# Side-chain choices for an antibody Fv against a heme-degrading monooxygenase

The starting design is an antibody Fv that sits on the heme-degrading monooxygenase of Halalkalibacterium halodurans mainly through CDR-H2, supported by CDR-H1, CDR-H3, some heavy-chain framework and CDR-L3.

Target sequence: MVIVTNTSKITKGNGEKLIERFNKVGKVEFMEGFLGLEVLLTENTKDFDEVTVVTRWNTKDDFKNWTKSSAFRDAHSKREVPEYILENKISFYEVKVVRGPLTAAEAGNDSQAQAQ

Starting design: VH: EVQLLESGGGLVQPGGSLRLSCAASGFDFFFRAMSWVRQAPGKGLEWVSSIDIFFRWLYYADSVKGRFTISRDNSKNTLYLQMNSLRAEDTAVYYCARFMLAYNSGDDGMDVWGQGTTVTVSS VL: QAVLTQPASLSASPGASASLTCTLRSGINVGGYYIYWYQQKPGSPPQYLLRYKSDSDKQQGSGVPSRFSGSKDASANAGILLISGLQSEDEADYYCMIKHINTWVFGGGTKLTVL

The two are predicted to dock like this:
């Protein structure tokens, strides 16, 4: 599983303008290997707003295939950078460990010795 | 063996159009933001346009806004620059350039350049 | 006023040091910026040398000799490229660059002559 993020530094007070662009279902939700999208607002910034768009994918190739799609190409031909966006940073993460919630029954009956 | 190879330059009259192409090889094209930078004869470097990878934000120098269009085709590993309403001051060598991967730094510098393609705008 | 200003030319002797300056215009503070440096030889594309923001936040380009180094002069509002132990192959044009808002801005370039 991989995570691809885009962190945008935005003129103070204008973070909501980028966030609003993600209130609707897009074409990405139908791509093979897409696992989800979150939009994060960074707390306690002084002189700017900061918004991070997080996407999760089964594989790096699934993300690649999205960027090669005709839907991706067509949707982005008109996307001149908005004036409220000051900086963008894209980061790629390979997910190494995933731990999900457990019920007491799932954890208690055959539990192995656990590292703290 | 990272390579960027520009093409589509030539001689054109003022008001004309050209489309530049940049073929990329030897790296994962879709992981890299890309740029066009030009150099007029005997002059310095001037940034023209950039395109990123995630939202494909388009960036333009004020001198080319409304006349030039940057685009990319990740399935062909190719960057494009459509140049319309060309002027004599657009005469330059046009370089394709690749941005470095700036993980967790917020850094946007160019690390690999093509050999360039020459555009001459003359009556 | 230009965003970045570089001297048009600089001469220095082999084995000496050259200090190339890149001055930001009034209202733009050098402390907040990565300063990128590029070398260009006649008939060739530019080549990335290094970037510098601070001593703890800098990067040397691949294969670039350690005699090339970056710094800043805060009182002059300038980035600096230092080339020590000058060699004849260092004769080239040198450009600084910053990302300013949603633009990438180059300096006018300095022609370094090694006499």
């Amino acid at each position: 599983m991989v995570i691809v993020t885009n962190t945008s530094k935005i003129t103070k007070g204008n973070g909501e303008k980028l966030i609003e662009r993600f209130n609707k279902v897009g074409k990405v939700e139908f791509m093979e290997g897409f696992l989800g999208l979150e939009v994060l607002l960074t707390e306690n910034t002084k002189d700017f707003d900061e918004v991070t768009v997080v996407t999760r994918w089964n594989t790096k190739d699934d993300f690649k295939n999205w960027t090669k799609s005709s839907a991706f190409r067509d949707a982005h031909s008109k996307r001149e950078v908005p004036e409220y966006i000051l900086e963008n940073k894209i980061s790629f993460y390979e997910v190494k460990v995933v731990r999900g919630p457990l019920t007491a029954a799932e954890a208690g009956n055959d539990s192995q010795a656990q590292a703290q | 063996e990272v390579q960027l190879l520009e093409s589509g330059g030539g001689l054109v009259q003022p008001g004309g159009s050209l489309r530049l192409s940049c073929a990329a090889s030897g790296f994962d094209f879709f992981f890299r933001a890309m740029s066009w930078v030009r150099q007029a004869p005997g002059k310095g470097l001037e940034w023209v346009s950039s395109i990123d990878i995630f939202f494909r934000w388009l960036y333009y120098a004020d001198s080319v806004k409304g006349r030039f269009t940057i685009s990319r085709d990740n399935s062909k590993n190719t960057l494009y620059l459509q140049m319309n309403s060309l002027r004599a001051e657009d005469t330059a060598v046009y370089y394709c350039a690749r941005f470095m991967l700036a993980y967790n730094s917020g850094d946007d510098g160019m690390d690999v350049w093509g050999q360039g393609t020459t555009v001459t705008v003359s009556s | 006023q230009a965003v970045l200003t570089q001297p048009a030319s600089l001469s220095a002797s082999p084995g000496a040091s050259a200090s190339l300056t890149c001055t930001l215009r009034s209202g733009i503070n050098v402390g907040g910026y990565y300063i990128y440096w590029y070398q260009q030889k006649p008939g060739s594309p530019p080549q990335y040398l290094l970037r510098y923001k601070s001593d703890s936040d800098k990067q040397q380009g691949s294969g670039v000799p350690s005699r090339f180094s970056g710094s800043k002069d805060a009182s002059a509002n300038a980035g600096i490229l230092l080339i020590s132990g000058l060699q004849s192959e260092d004769e080239a044009d040198y450009y600084c660059m910053i990302k300013h808002i949603n633009t990438w801005v180059f300096g006018g370039g300095t022609k370094l002559t090694v006499l």

Numbering is sequential along each chain. Binder residues are labelled heavy-chain or light-chain, and all others belong to the target.

Heavy-chain F54 and F55 lie against the target's strands around N6 and V53. Heavy-chain R56 meets helical F72 and H76, while heavy-chain W57 through Y60 follow the target loop from R79 to P82. The structures and binding outcomes here all come from computation, and none has been measured.

## CDR-H3 and the CDR-H2 core

The first variant combines heavy-chain A102→D and Y103→K in CDR-H3, where the alanine grazes K89 and the tyrosine rests on F92. Predicted binding is about the same, so the start remains the running best. The aspartate still only grazes K89, and the lysine hydrogen-bonds with K89 and F92 through backbone atoms, perhaps offsetting the lost ring packing.

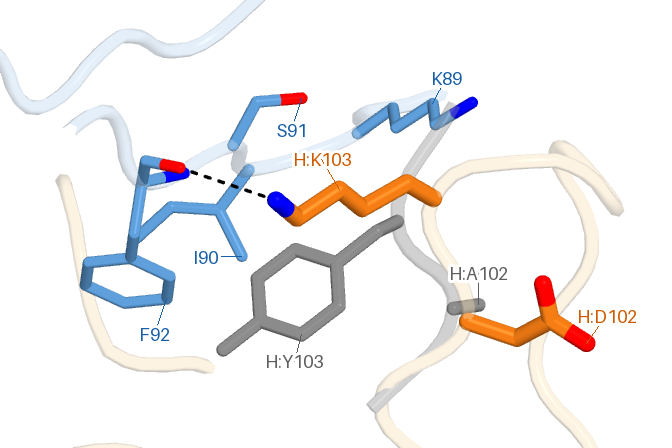
Heavy-chain A102→D and Y103→K near target K89 to F92, with old side chains gray, new ones orange and target residues blue. Dashes in these pictures mark polar contacts in a single prediction; some don't hold up in repeat predictions, and the text doesn't count them.

Next come heavy-chain R56→N and L58→V. The arginine lies on F72 and H76, and the leucine touches R79 and E80 while pairing its backbone with R79 and V81. The variant is level by the score and is set aside. Asparagine keeps both ring contacts, and valine keeps E80 and the backbone pairing, suggesting that the arginine's charge is dispensable.

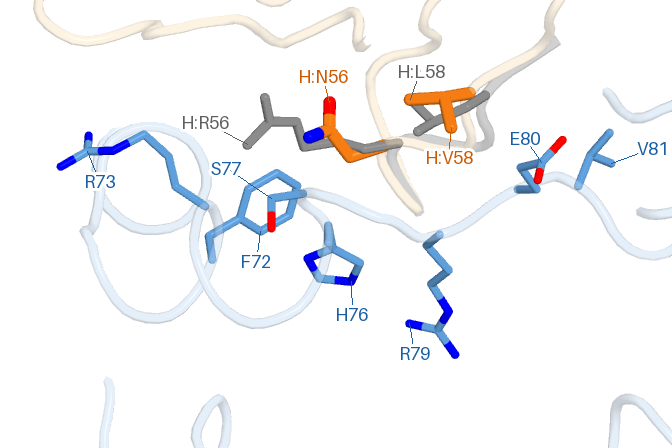
Heavy-chain R56→N and L58→V beside target F72, H76 and R79 to V81.

Heavy-chain F55→D puts an acid in place of a ring that contacts N6, F22 and V53. Predicted binding hardly moves, and the start is retained. The aspartate only brushes F72 and H76, and heavy-chain F54 leaves V4 and N6 while gaining T67. A shifted pose may compensate, though the contacts do not really explain the tolerance.

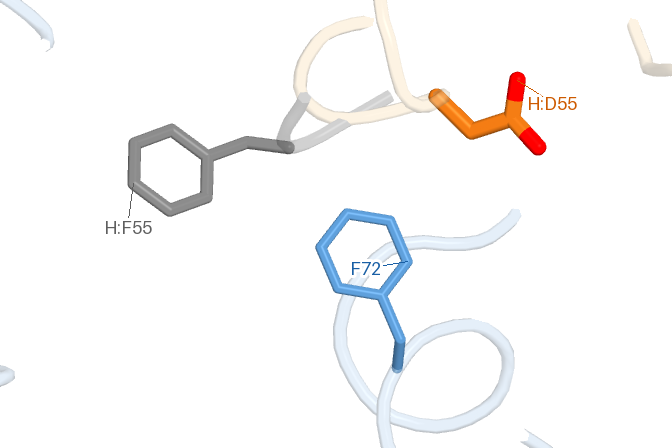
Heavy-chain F55→D near target F72, with the old binder overlaid on the new pose.

Another variant pairs heavy-chain F54→Y with heavy-chain L58→I. The phenylalanine nestles among V4, N6, V53, T55, F63 and I90, and the leucine follows R79 to V81. It is predicted to bind far worse and is dropped. No reliable pose emerges. Burying a hydroxyl in a largely nonpolar pocket could be costly, but the isoleucine may share the blame.

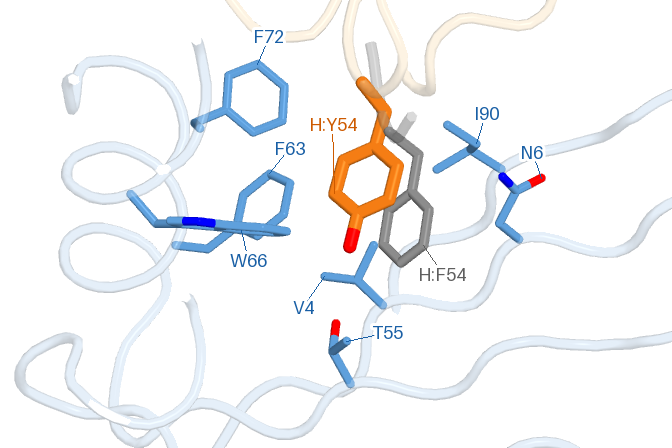
Heavy-chain F54→Y among target V4, N6, T55, F63 and I90.

## CDR-H1, CDR-L3 and the neighbouring CDR-H2 contacts

Heavy-chain F31→L is tried with light-chain N102→K. The phenylalanine contacts K60 and F92, while the asparagine touches V81 and hydrogen-bonds to the I85 backbone. The result is an equivalent predicted binder and is not kept. Leucine holds both contacts, and lysine adds bonds to the P82 and E83 backbones. Loss of the salt bridge from heavy-chain D28 to K64 may cancel any benefit.

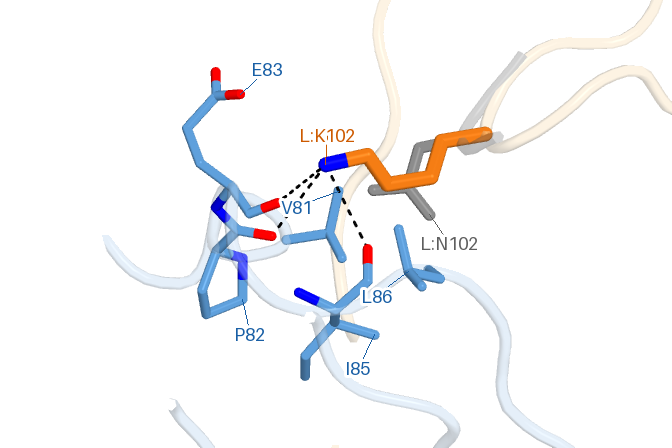
Light-chain N102→K beside target V81, P82, E83 and I85.

Heavy-chain F31→W and F54→M change both the ring on K60 and F92 and the ring in the strand pocket. This variant is inferior to the start by the score. Tryptophan adds F63 and K64, while methionine reaches V4, T5, N6 and I90 but misses V53, T55 and F63. A flexible chain may fill the pocket less well, although neither replacement is isolated.

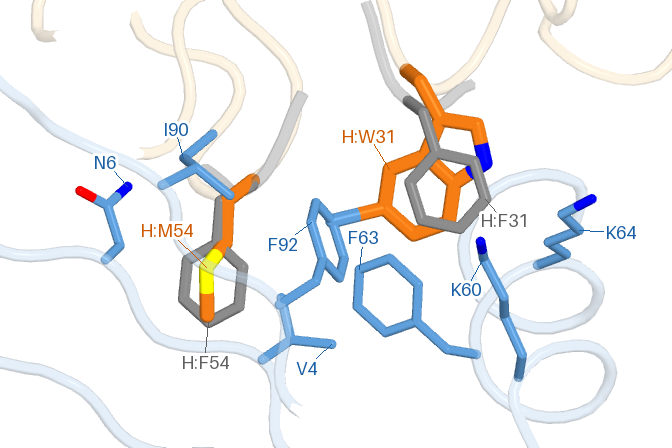
Heavy-chain F31→W and F54→M with target V4, N6, K60, F63, I90 and F92.

Heavy-chain Y59→F removes the hydroxyl from a tyrosine that leans on V81 and hydrogen-bonds to N88. It is a poorer predicted binder than the start. The ring stays on V81, but its bond to N88 is gone. That bond probably matters, even though heavy-chain D52 now makes one of its own to N88.

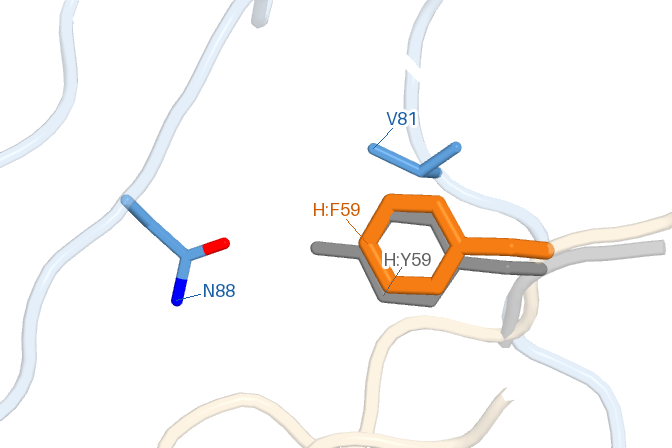
Heavy-chain Y59→F with target V81 and N88.

## The F72 and H76 patch and the strand beside CDR-H3

Heavy-chain R56→L and D107→M replace the arginine on F72 and H76 and a CDR-H3 aspartate with no lasting target contact. The variant is predicted to bind far better and becomes the running best, carrying both forward. Leucine lies against the same rings, and methionine just reaches N88. A nonpolar side chain may suit this aromatic patch better than arginine or asparagine, and shedding two charges may lower the cost of displacing water. Neither replacement can be credited alone.

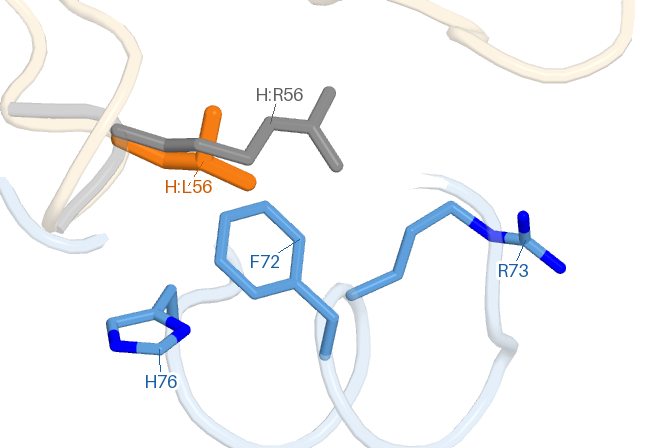
Heavy-chain R56→L against target F72, R73 and H76.

On this background, heavy-chain L101→Q and Y103→K alter a leucine with no consistent target contact and a tyrosine that now only skims F92. The score shows no real difference, and neither is kept. Glutamine finds no partner, and the lysine makes a backbone hydrogen bond to K89. Contacts elsewhere are both gained and lost, plausibly balancing out.

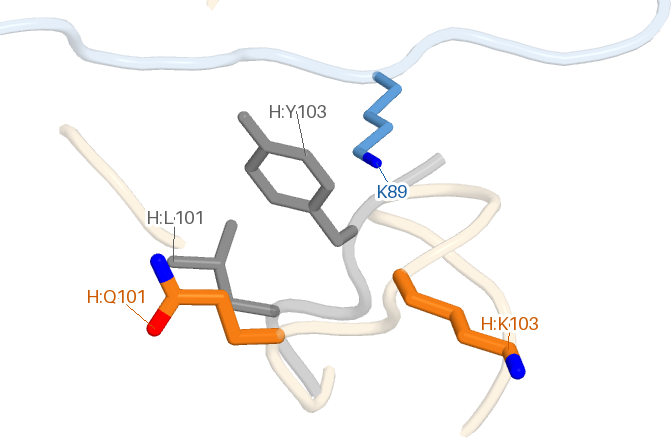
Heavy-chain L101→Q and Y103→K near target K89, with the old binder overlaid on the new pose.

Heavy-chain Y103→L and N104→W change that same tyrosine and an asparagine lightly touching K89, I90 and S91. The pair is predicted to bind worse and is discarded. Leucine grazes K89 and tryptophan settles against it, while heavy-chain K65 loses a salt bridge to E80. The bulky ring may nudge the binder out of position, but the cause is uncertain.

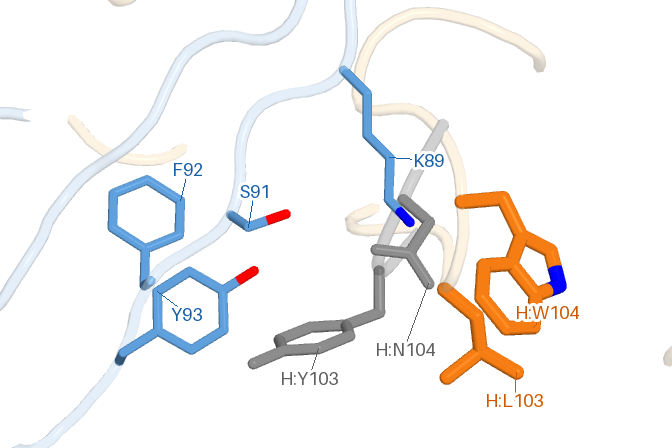
Heavy-chain Y103→L and N104→W near target K89, S91, F92 and Y93.

## Around I90 and F92

Heavy-chain I53→Y enlarges a CDR-H2 residue resting on I90. By the score it is inferior to the running best. Tyrosine still reaches only I90, heavy-chain F54 loses T5, and the bridge from heavy-chain K65 to E80 disappears. The extra bulk seems to disturb other contacts without finding new partners itself.

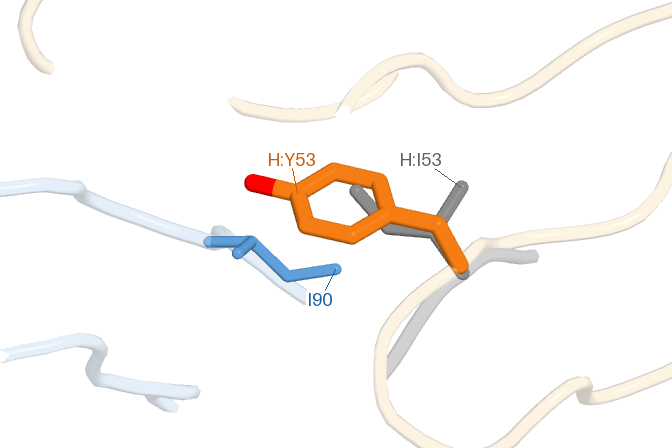
Heavy-chain I53→Y beside target I90.

Heavy-chain F31→L now comes alone, replacing the ring on K60 and F92. It gives a better predicted binder and joins the running best. Leucine keeps only F92, heavy-chain A102 gains I90, and heavy-chain D28 loses its bridge to K64. A smaller side chain may let nearby loops settle. Its earlier pairing with light-chain N102→K was neutral, so the benefit appears to depend on context.

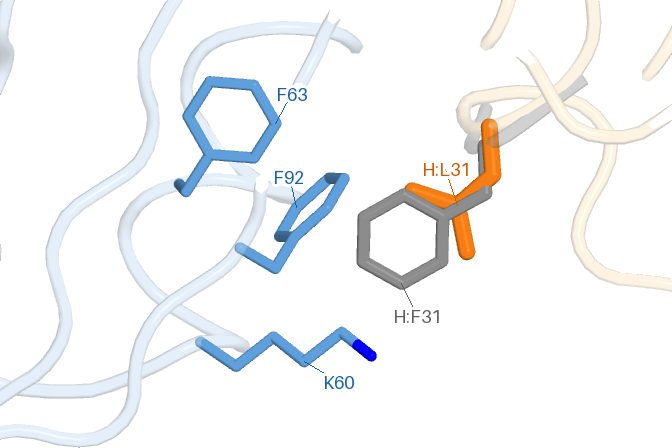
Heavy-chain F31→L with target K60, F63 and F92.

Heavy-chain L101→Q and Y103→K return on the updated running best, where the leucine has no stable partner and the tyrosine brushes K89 and I90. This time the pair is predicted to bind slightly worse and is left behind. Neither new residue holds a contact, and heavy-chain A102 loses I90, which could account for the small decline.

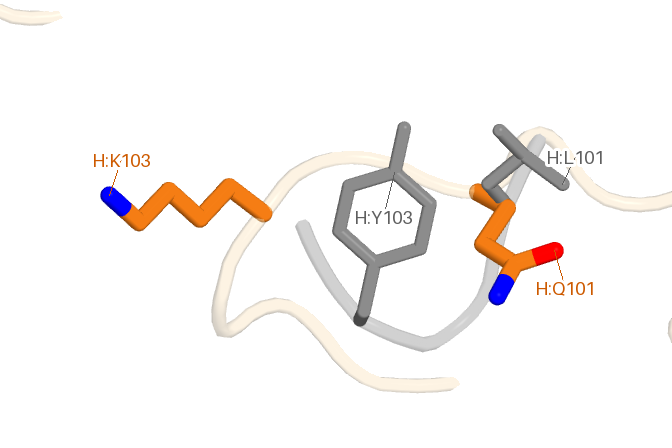
Heavy-chain L101→Q and Y103→K, with the old binder overlaid on the new pose and no target residue close enough to draw.

Heavy-chain Y103→K is then combined with heavy-chain D108→Q, changing the tyrosine near K89 and I90 and an aspartate without a steady contact. The variant is a poorer predicted binder and is not adopted. The lysine makes a backbone bond to K89, glutamine grazes E87, and heavy-chain G106 pairs with the N88 backbone, while heavy-chain A102 loses I90. These mixed changes do not clearly explain the decline.

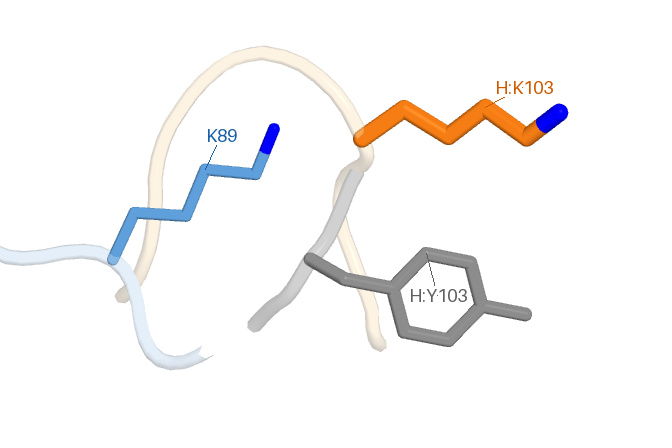
Heavy-chain Y103→K near target K89, with the old binder overlaid on the new pose.

## The strand face and the K78 to V81 loop

Heavy-chain F55→L and L58→T replace the ring on N6, F22 and V53 and the leucine lying along K78 and R79. Predicted binding is essentially unchanged, so the running best stands. The new leucine keeps N6 and F22 and gains a backbone bond to R79. Threonine preserves the pairing with R79 and V81 and adds bonds to the R79 and E80 backbones, perhaps making up for lost packing.

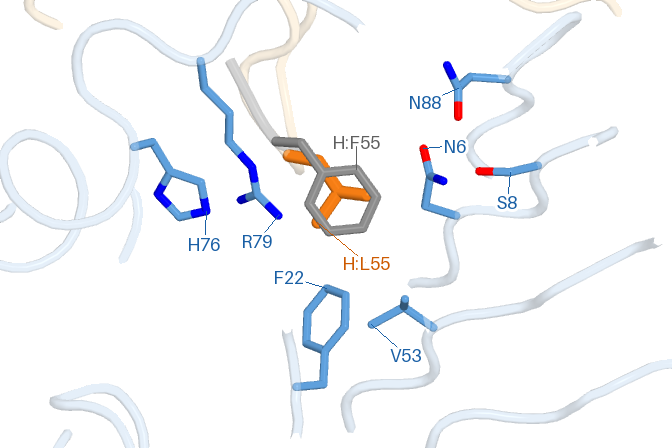
Heavy-chain F55→L among target N6, F22, V53 and R79.

Heavy-chain I53→A and Y103→K change the isoleucine on I90 and the tyrosine that skims K89 and I90. The variant is slightly superior by the score, and both enter the running best. Alanine lightly touches F72 and I90, and the lysine makes its backbone bond to K89. Heavy-chain D28 and F30 gain K60, and heavy-chain L31 gains F63. Alanine may leave room for a closer fit, consistent with tyrosine's poor showing there, but its effect is not isolated.

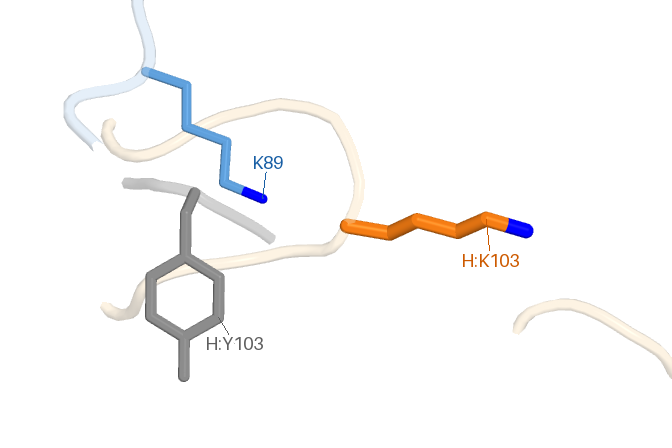
Heavy-chain Y103→K beside target K89, with the old binder overlaid on the new pose.

Heavy-chain L58→I reshapes a residue that contacts K78, R79 and E80 and pairs its backbone with R79 and V81. It is predicted to bind worse, so leucine stays. Isoleucine keeps the pairing but packs only against K78, and heavy-chain G106 loses its bond to N88. Reduced packing may contribute. Branching near the backbone is not a sufficient explanation, since valine and threonine were tolerated in paired variants.

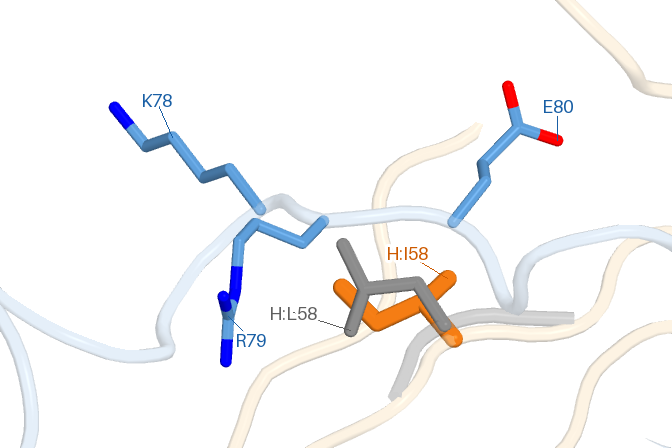
Heavy-chain L58→I along target K78, R79 and E80.

## The whole interface

The overall best design carries heavy-chain F31→L, I53→A, R56→L, Y103→K and D107→M, with the light chain unchanged. It is predicted to bind far better than the start, and its interface is modelled with confidence.

Final design: VH: EVQLLESGGGLVQPGGSLRLSCAASGFDFFLRAMSWVRQAPGKGLEWVSSIDAFFLWLYYADSVKGRFTISRDNSKNTLYLQMNSLRAEDTAVYYCARFMLAKNSGMDGMDVWGQGTTVTVSS VL: QAVLTQPASLSASPGASASLTCTLRSGINVGGYYIYWYQQKPGSPPQYLLRYKSDSDKQQGSGVPSRFSGSKDASANAGILLISGLQSEDEADYYCMIKHINTWVFGGGTKLTVL

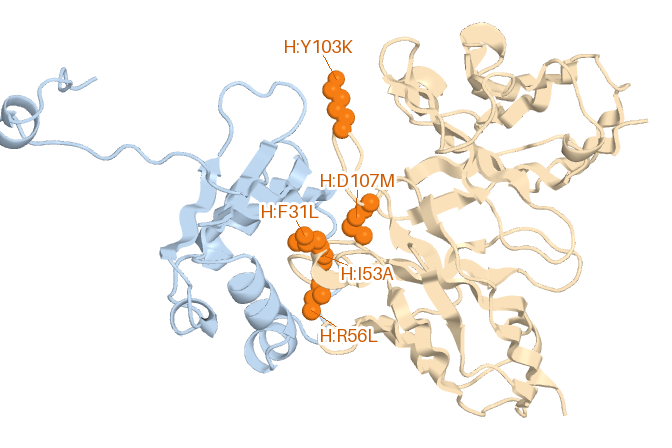
The final complex, with the target pale blue, the binder pale orange and side chains that differ from the start as orange spheres.

The predictions favor an interface built on CDR-H2. That means phenylalanine at heavy-chain 54 in the pocket around V4, V53, F63 and I90, and tyrosine at heavy-chain 59 for its bond to N88. Along the target loop, heavy-chain L58 supplies packing and backbone pairing, next to heavy-chain W57, which is never varied. Heavy-chain 55 is more forgiving than its contacts suggest.

The largest predicted gain comes from nonpolar residues at heavy-chain 56 and 107 together, with the leucine on F72 and H76. Leucine is also favored at heavy-chain 31 on that background, and alanine at heavy-chain 53 with lysine at heavy-chain 103 adds a little. CDR-H3 holds N88 and K89 mostly through backbone bonds, and that lysine shows no consistent benefit across its pairings.

The predictions argue against tyrosine at heavy-chain 53, isoleucine at heavy-chain 58 and removing the hydroxyl at heavy-chain 59. With less certainty, because the evidence comes from pairs, they also disfavor tyrosine or methionine at heavy-chain 54, tryptophan at heavy-chain 104 and glutamine at heavy-chain 108.